Variants of a minibinder against the ribosome maturation factor RimM

Target, RimM from Peptoniphilaceae (possibly a single domain): MNEKDKVLVGEITSAHGIRGMVKVYPSTDTPERLAEIQRIYLGDDTSLREIESSSVQKSMVLLKIEGIDDRNASERLRGVKLYIPLEDRKPLEEGQFFIDDLIDLPVYTVEGDSIGNVSDILTQHVNDILVIRDEGKEHLIPFVGAFIKSVEEDRIIVDPIEGMLS

Starting minibinder, 73 residues: SNPYVNSEKIEKPFVAVLKALRKAGVKPKEYGNVSEEARQAGLKAARKYIKDKGEAKQYLKEVIKMLNIMFSQ

Here is the predicted structure of the unmutated complex.
């Protein structure tokens, strides 16, 4: 299974109890989101397993995973990553995008000029910033509606101001 | 993580500060050395959206940092 076909949702940190439960550090937005997940992949295993029960314990989630029924089995899973199918991602609300879906998209101005492709998104600032690479140049455009006019399945349309494309 | 989002709450204060700094004469290559006069214009713009003065000052600082990174490329 290709990592593009699945989404990381957590990592098993320890066995919990004697009946195969595991304690999971979530990679989801909240522990509650992980606790709602119904089916998962264990590590590189291509078989989906159902989540039989779950509960939130502070910032962690306790899971009972189908087929993991005793402490020996659950202890062997320490460090194993949990994934969901790509189609099980939380649906986006209108105007929301997954960052991974923006990478590599071609970018055009409202005038139709190609200015390169998205190479990265900087997320450490007051707004996310698109990094657009064009023939060895980089353009940085804040990911806000003043400048990002359309995000389409196959391209992004921008209307930058003076200085953003230099 | 996997976020996204064009939000008016995020966009409006940023755009207002950017416009105020440009109106105060800050050129694209000058965000690394913004005058106190321009900073006050930016702060006034931020305060329209951020009522706590300390938070507005911190927001302005982070916006100027972001703009400096953006335009120094």
């Amino acid at each position: 299974m290709n990592e593009k076909d699945k989404v990381l949702v957590g990592e098993i940190t320890s066995a919990h109890g004697i009946r195969g439960m595991v304690k999971v550090y979530p990679s989801t937005d909240t522990p509650e989101r992980l606790a709602e997940i119904q089916r998962i992949y264990l590590g590189d295993d291509t078989s989906l397993r159902e989540i039989e029960s779950s509960s939130v314990q502070k910032s962690m989630v306790l899971l009972k995973i189908e087929g993991i029924d005793d402490r020996n089995a659950s202890e062997r899973l320490r460090g194993v990553k949990l994934y969901i199918p790509l189609e099980d991602r939380k649906p986006l609300e209108e105007g929301q995008f997954f960052i991974d879906d923006l990478i590599d998209l071609p970018v055009y101005t409202v005038e139709g000029d190609s200015i390169g492709n998205v190479s990265d998104i900087l997320t450490q600032h007051v707004n996310d910033i698109l990094v657009i690479r064009d023939e060895g140049k980089e353009h940085l455009i804040p990911f806000v509606g003043a400048f990002i006019k359309s995000v389409e399945e196959d391209r992004i349309i921008v209307d930058p101001i003076e200085g953003m494309l230099s | 993580s996997n976020p996204y989002v064009n939000s008016e709450k995020i966009e409006k204060p940023f755009v207002a500060v950017l416009k105020a700094l440009r109106k105060a004469g800050v050129k694209p290559k000058e965000y690394g050395n913004v005058s106190e006069e321009a900073r006050q214009a930016g702060l006034k713009a931020a305060r329209k959206y951020i009522k706590d003065k300390g938070e507005a000052k911190q927001y302005l600082k982070e916006v100027i940092k972001m703009l400096n990174i953006m335009f120094s490329q």

The site comprises the target strand around Q96 and F97, the stretches H125 to I129 and L140 to I148, and the C-terminal loop from I161 onward. A short binder strand pairs with the target strand, while binder helices 1 and 3 cover most of the remaining surface. All structures and outcomes are computed predictions, untested by experiment. Below, target residues are labelled as such, and all others belong to the binder. Each round mutates the baseline, meaning the best design so far.

Round 1 tests K29R, which is predicted to match the baseline. The loop lysine only grazes target S166, and arginine finds no lasting partner, so the position appears peripheral. K29 stays.

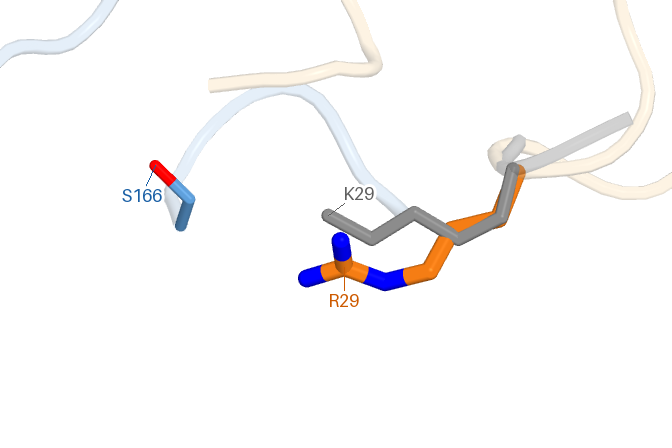
K29R near target S166, with the old side chain in gray, the new one in orange and the target in blue. In every panel, a dashed line is a polar contact in that particular model; the discussion ignores those that don't recur across predictions.

With M70V, in round 2, the binder likely ranks above the baseline. On helix 3, valine keeps the methionine's contacts with target L140, P142 and M164 but gives up target I129. A compact, less flexible side chain may fit this hydrophobic patch more economically. Elsewhere, the backbone hydrogen bond to target F97 passes from Y4 to V5, while Y4 gains packing against target F98 and a hydrogen bond to target D29. M70V is carried forward.

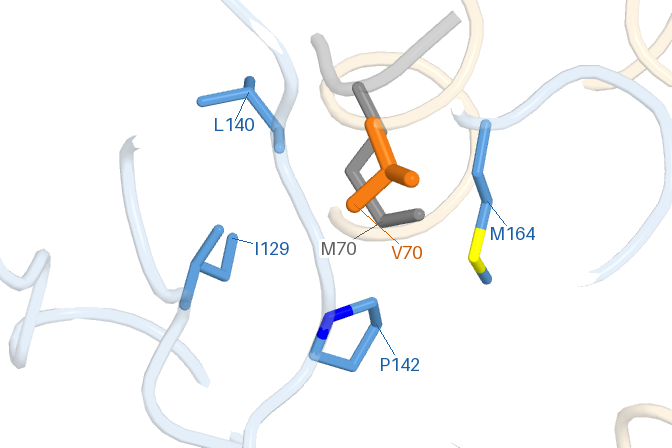
M70V with target I129, L140, P142 and M164.

With Y59G, in round 3, the binder is predicted to bind far less avidly. The helix 3 tyrosine rests against target V126, whereas the glycine variant cannot be placed reliably on the target. Glycine removes the packing surface and may also destabilize the helix. The mutation is dropped.

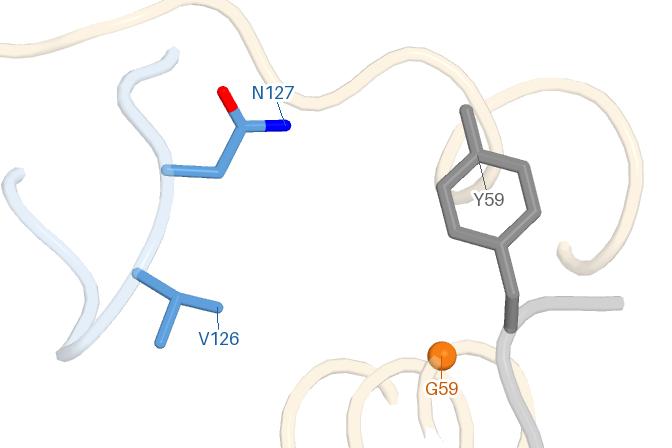
Y59G with target V126 and N127.

Round 4 tests E8I, which is predicted to underperform the baseline by a wide margin. The loop glutamate lies against target G95, close to the like charge of target E94. Isoleucine removes that repulsion, yet no dependable binding arrangement emerges. The contacts do not explain this, although a β-branched, nonpolar residue may suit the loop poorly. E8 stays.

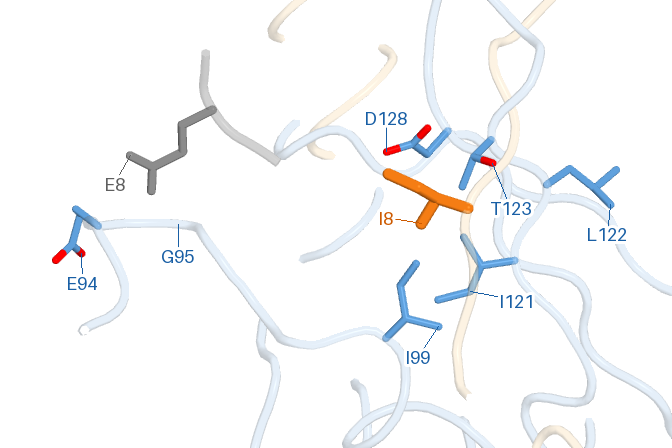
E8I superimposed on the earlier design's pose, with target residues including E94, G95 and I99.

With S1Q, in round 5, the binder likely ranks alongside the baseline. The N-terminal serine only brushes target D29 and glutamine makes no persistent contact, so little seems to be at stake. S1 stays.

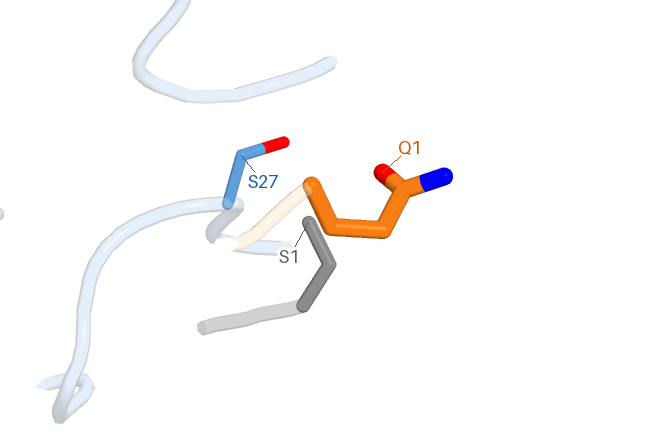
S1Q near target S27.

With M66L, in round 6, the binder is expected to bind much as before. On helix 3, leucine retains contact with target V126, N127 and I129 and trades target H125 for target P142. Either hydrophobic side chain apparently fills the space, and M66 is kept.

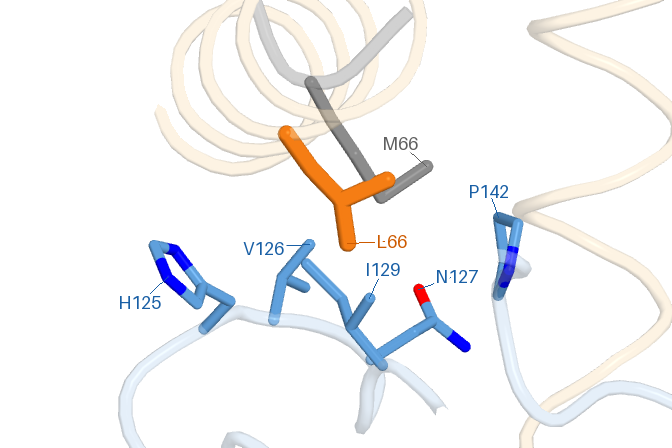
M66L with target H125, V126, N127, I129 and P142.

Round 7 tests F14M, whose predicted standing is level with the baseline. The helix 1 phenylalanine touches target N127, P142, V144 and F147, of which methionine keeps N127 and V144. N6 and E8 also leave target G95, and E62 leaves target V126. These losses carry no evident cost, suggesting that a flexible hydrophobic side chain can stand in for the ring. F14 stays.

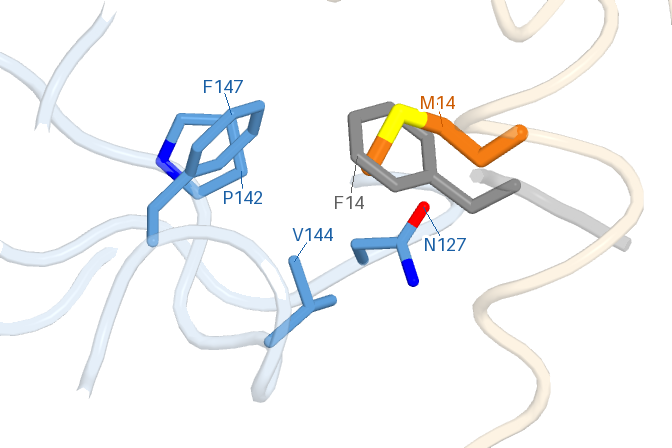
F14M with target N127, P142, V144 and F147.

With P28R, in round 8, the binder likely ranks below the baseline. Proline sits against target G163, whereas arginine reaches target E162 and forms a salt bridge. The ion pair may not repay the loss of close packing and of proline's restraint on the binder loop. P28 stays.

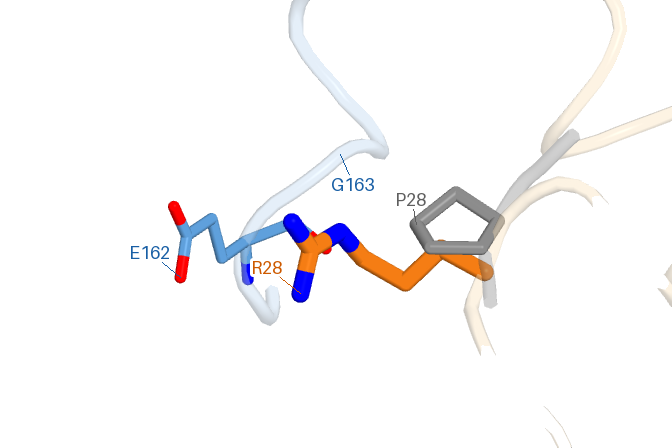
P28R with target E162 and G163.

With F71W, in round 9, the modelled binder may well bind less avidly. At this helix 3 position both rings contact target I161, G163 and M164, and tryptophan adds a hydrogen bond to the backbone of target G163. However, L18 loses target I161, which suggests that the larger ring disturbs neighbouring packing. F71 stays.

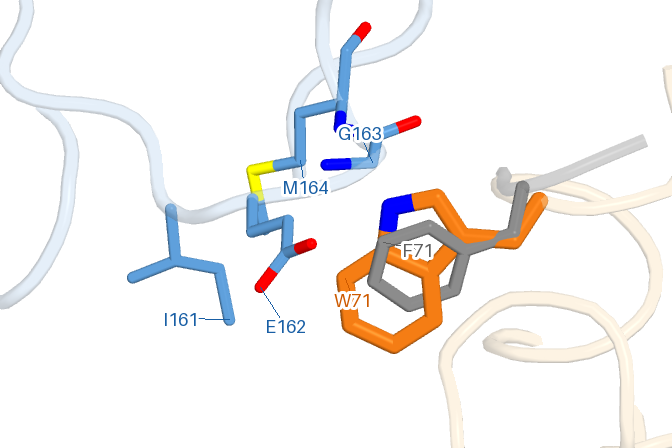
F71W with target I161, E162, G163 and M164.

Round 10 tests N6D, which is predicted to underperform the baseline. The strand asparagine lies against target G95 and Q96, and aspartate keeps only the latter. Elsewhere, I10, E62 and V70 gain contacts, while F14 loses target N127 and M66 loses target H125. One possible cause is the added negative charge in a region already holding binder E8 and target E94. N6 stays.

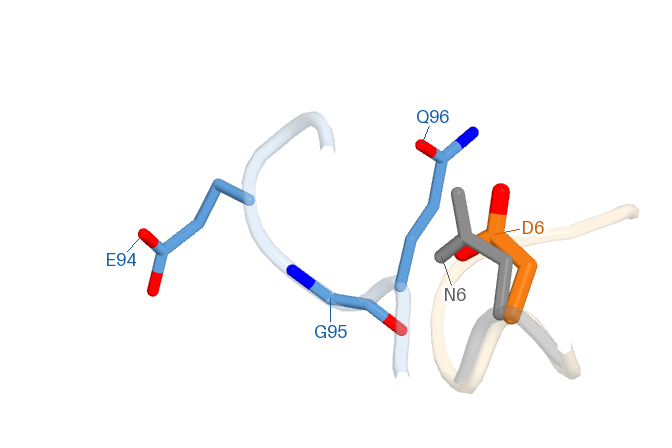
N6D with target E94, G95 and Q96.

With S1N, in round 11, the binder likely ranks level with the baseline. A glancing contact with target D29 gives way to one with target S27, and the K9 backbone gains a hydrogen bond to target N127 without apparent benefit. The baseline is unchanged.

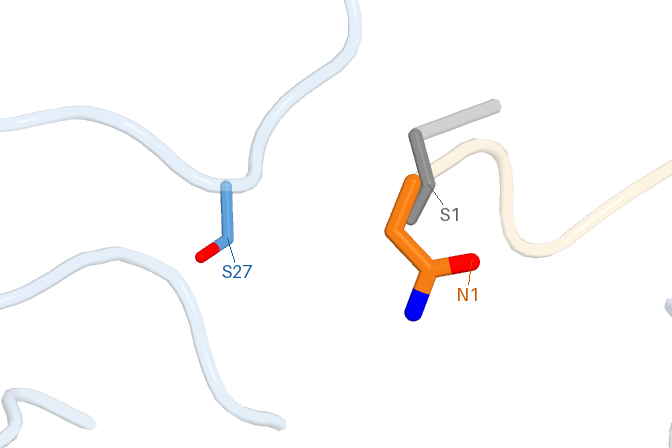
S1N near target S27.

With E11D+E62H, in round 12, the binder is expected to bind less avidly. On helix 1, E11 lies against target V144 and G145 and hydrogen-bonds to the backbone of target G145 and A146. The shorter aspartate loses the packing with target G145 and the bond to target A146. On helix 3, H62 touches target V126 as glutamate does. The strand also shifts: Y4 changes partners, and P3 loses its backbone bond to target I99. Reduced reach at position 11 is a plausible cause, but neither mutation is tested alone. Both are dropped.

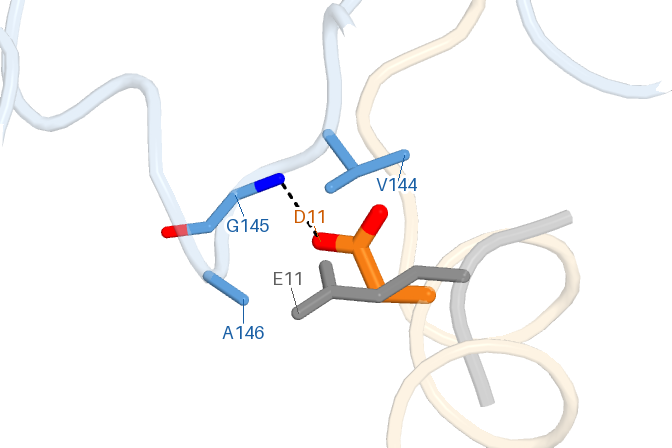
E11D with target V144, G145 and A146.

Round 13 tests S7I+I10N, a pair of loop mutations predicted to outperform the baseline. S7 makes backbone hydrogen bonds with target G95 and G145 and touches target F143 and V144. Isoleucine loses the bond to target G145, keeps the rest and extends to target F97 and I148. I10 rests on target N127, whereas N10 has no stable partner in this model. Among other shifts, N6 gains a hydrogen bond to target Q96, Y4 loses its bond to target D29, and E8 is no longer close to target E94. Better filling of a hydrophobic pocket by I7 could explain the gain, though the two effects cannot be separated. Both mutations are carried forward.

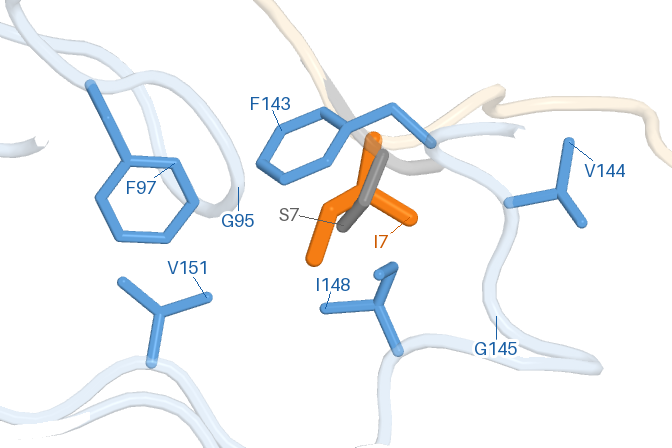
S7I with target residues including G95, F97, F143, V144 and I148.

With Y59F, in round 14, the binder likely ranks above the baseline. Both rings rest against target V126. Together with the glycine result, this suggests that the ring is what matters and that the hydroxyl is unhelpful beside a nonpolar partner. Distant changes may also contribute: I7 gains packing with target G95 and G145 and the K9 backbone bonds to target N127, while V5, N6 and E8 give up contacts. Y59F is carried forward.

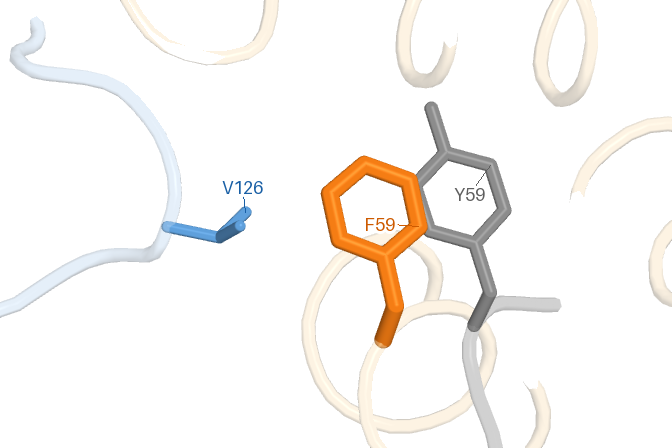
Y59F with target V126.

With N2P, in round 15, the binder is predicted to bind about as before. Asparagine has no lasting contact and proline only skims target I99, consistent with a tolerant N-terminus. N2 stays.

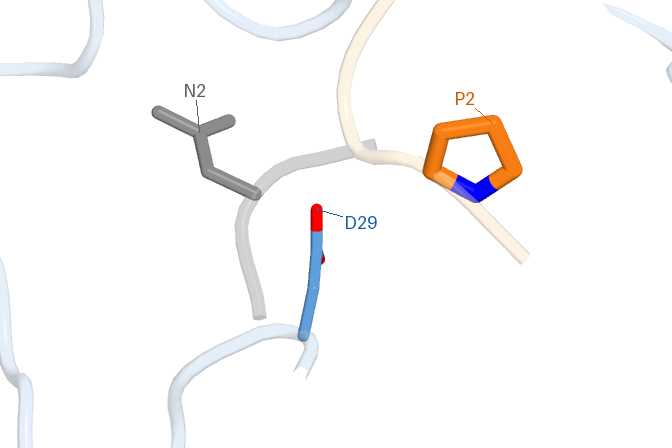
N2P near target D29, with the old binder superimposed on the new pose.

Round 16 tests F14P, whose predicted standing is far below the baseline. Phenylalanine contacts target N127, P142, V144 and F147, whereas the proline variant has no reliable placement. Since methionine is tolerated here in an earlier baseline, the probable cause is distortion of helix 1 by proline, which lacks the amide hydrogen needed for helical bonding. F14 stays.

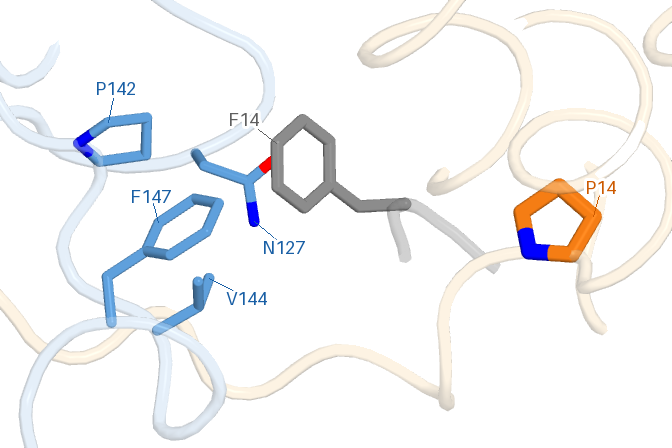
F14P superimposed on the earlier design's pose, with target N127, P142, V144 and F147.

With S1Q, tested on the current baseline in round 17, the binder likely ranks alongside it. Neither serine nor glutamine holds a steady contact with the target, and S1 is again retained.

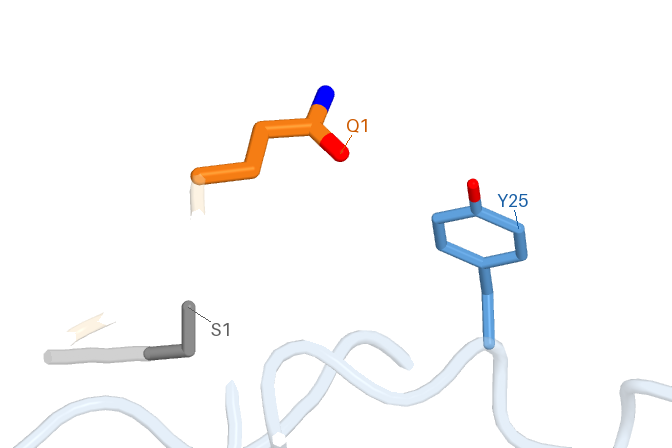
S1Q near target Y25, with the old binder superimposed on the new pose.

With L18R, in round 18, the modelled binder may well bind less avidly. The helix 1 leucine touches target F147 and I161, and arginine keeps only the latter. F14 also loses target P142, R22 loses target I161 and P28 loses target G163. A long, charged side chain probably fits this hydrophobic surface poorly and loosens the surrounding packing. L18 stays.

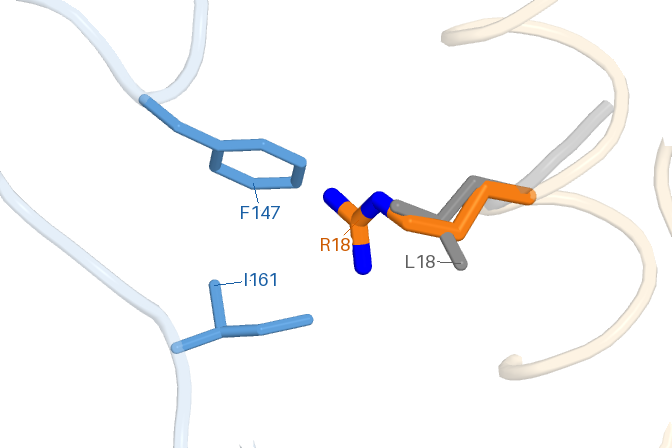
L18R with target F147 and I161.

The best design of the series carries S7I+I10N+Y59F+M70V. It is predicted to rank far above the start, and its interface is modelled with confidence.

Final sequence: SNPYVNIEKNEKPFVAVLKALRKAGVKPKEYGNVSEEARQAGLKAARKYIKDKGEAKQFLKEVIKMLNIVFSQ

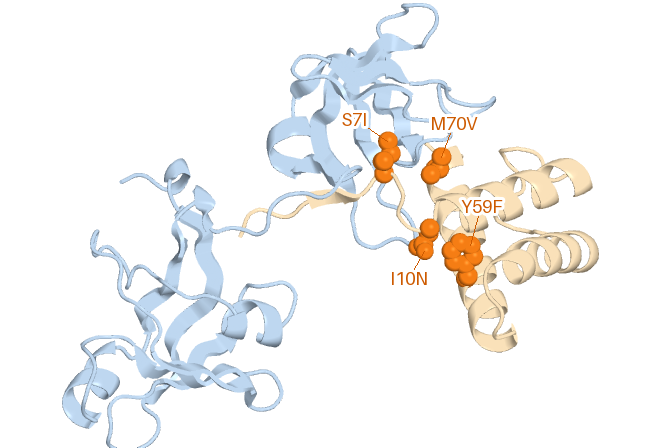
The final complex, with the target in pale blue, the binder in pale orange and the side chains that differ from the start as orange spheres.

Against this target, the predictions favor backbone pairing combined with closely fitted hydrophobic packing. P3, V5 and I7 hydrogen-bond to the backbone of target I99, F97 and G95, respectively, and I7 reaches among target F97, F143 and I148. I7 is favored jointly with N10, which bonds to the backbone of target V126 in the final model. On helix 1, the favored residues are a glutamate at 11 that reaches the backbone of target G145 and A146 (an inference from a paired mutation), phenylalanine or methionine at 14, and leucine at 18. On helix 3, they are phenylalanine at 59 against target V126, methionine or leucine at 66, a compact valine at 70 against target L140, P142 and M164, and phenylalanine rather than tryptophan at 71. Positions 1, 2 and 29 tolerate the mutations tried. The predictions disfavor aspartate at 6 and arginine at 18 or 28, even where arginine adds a salt bridge, and they weigh most heavily against isoleucine at 8, proline at 14 and glycine at 59.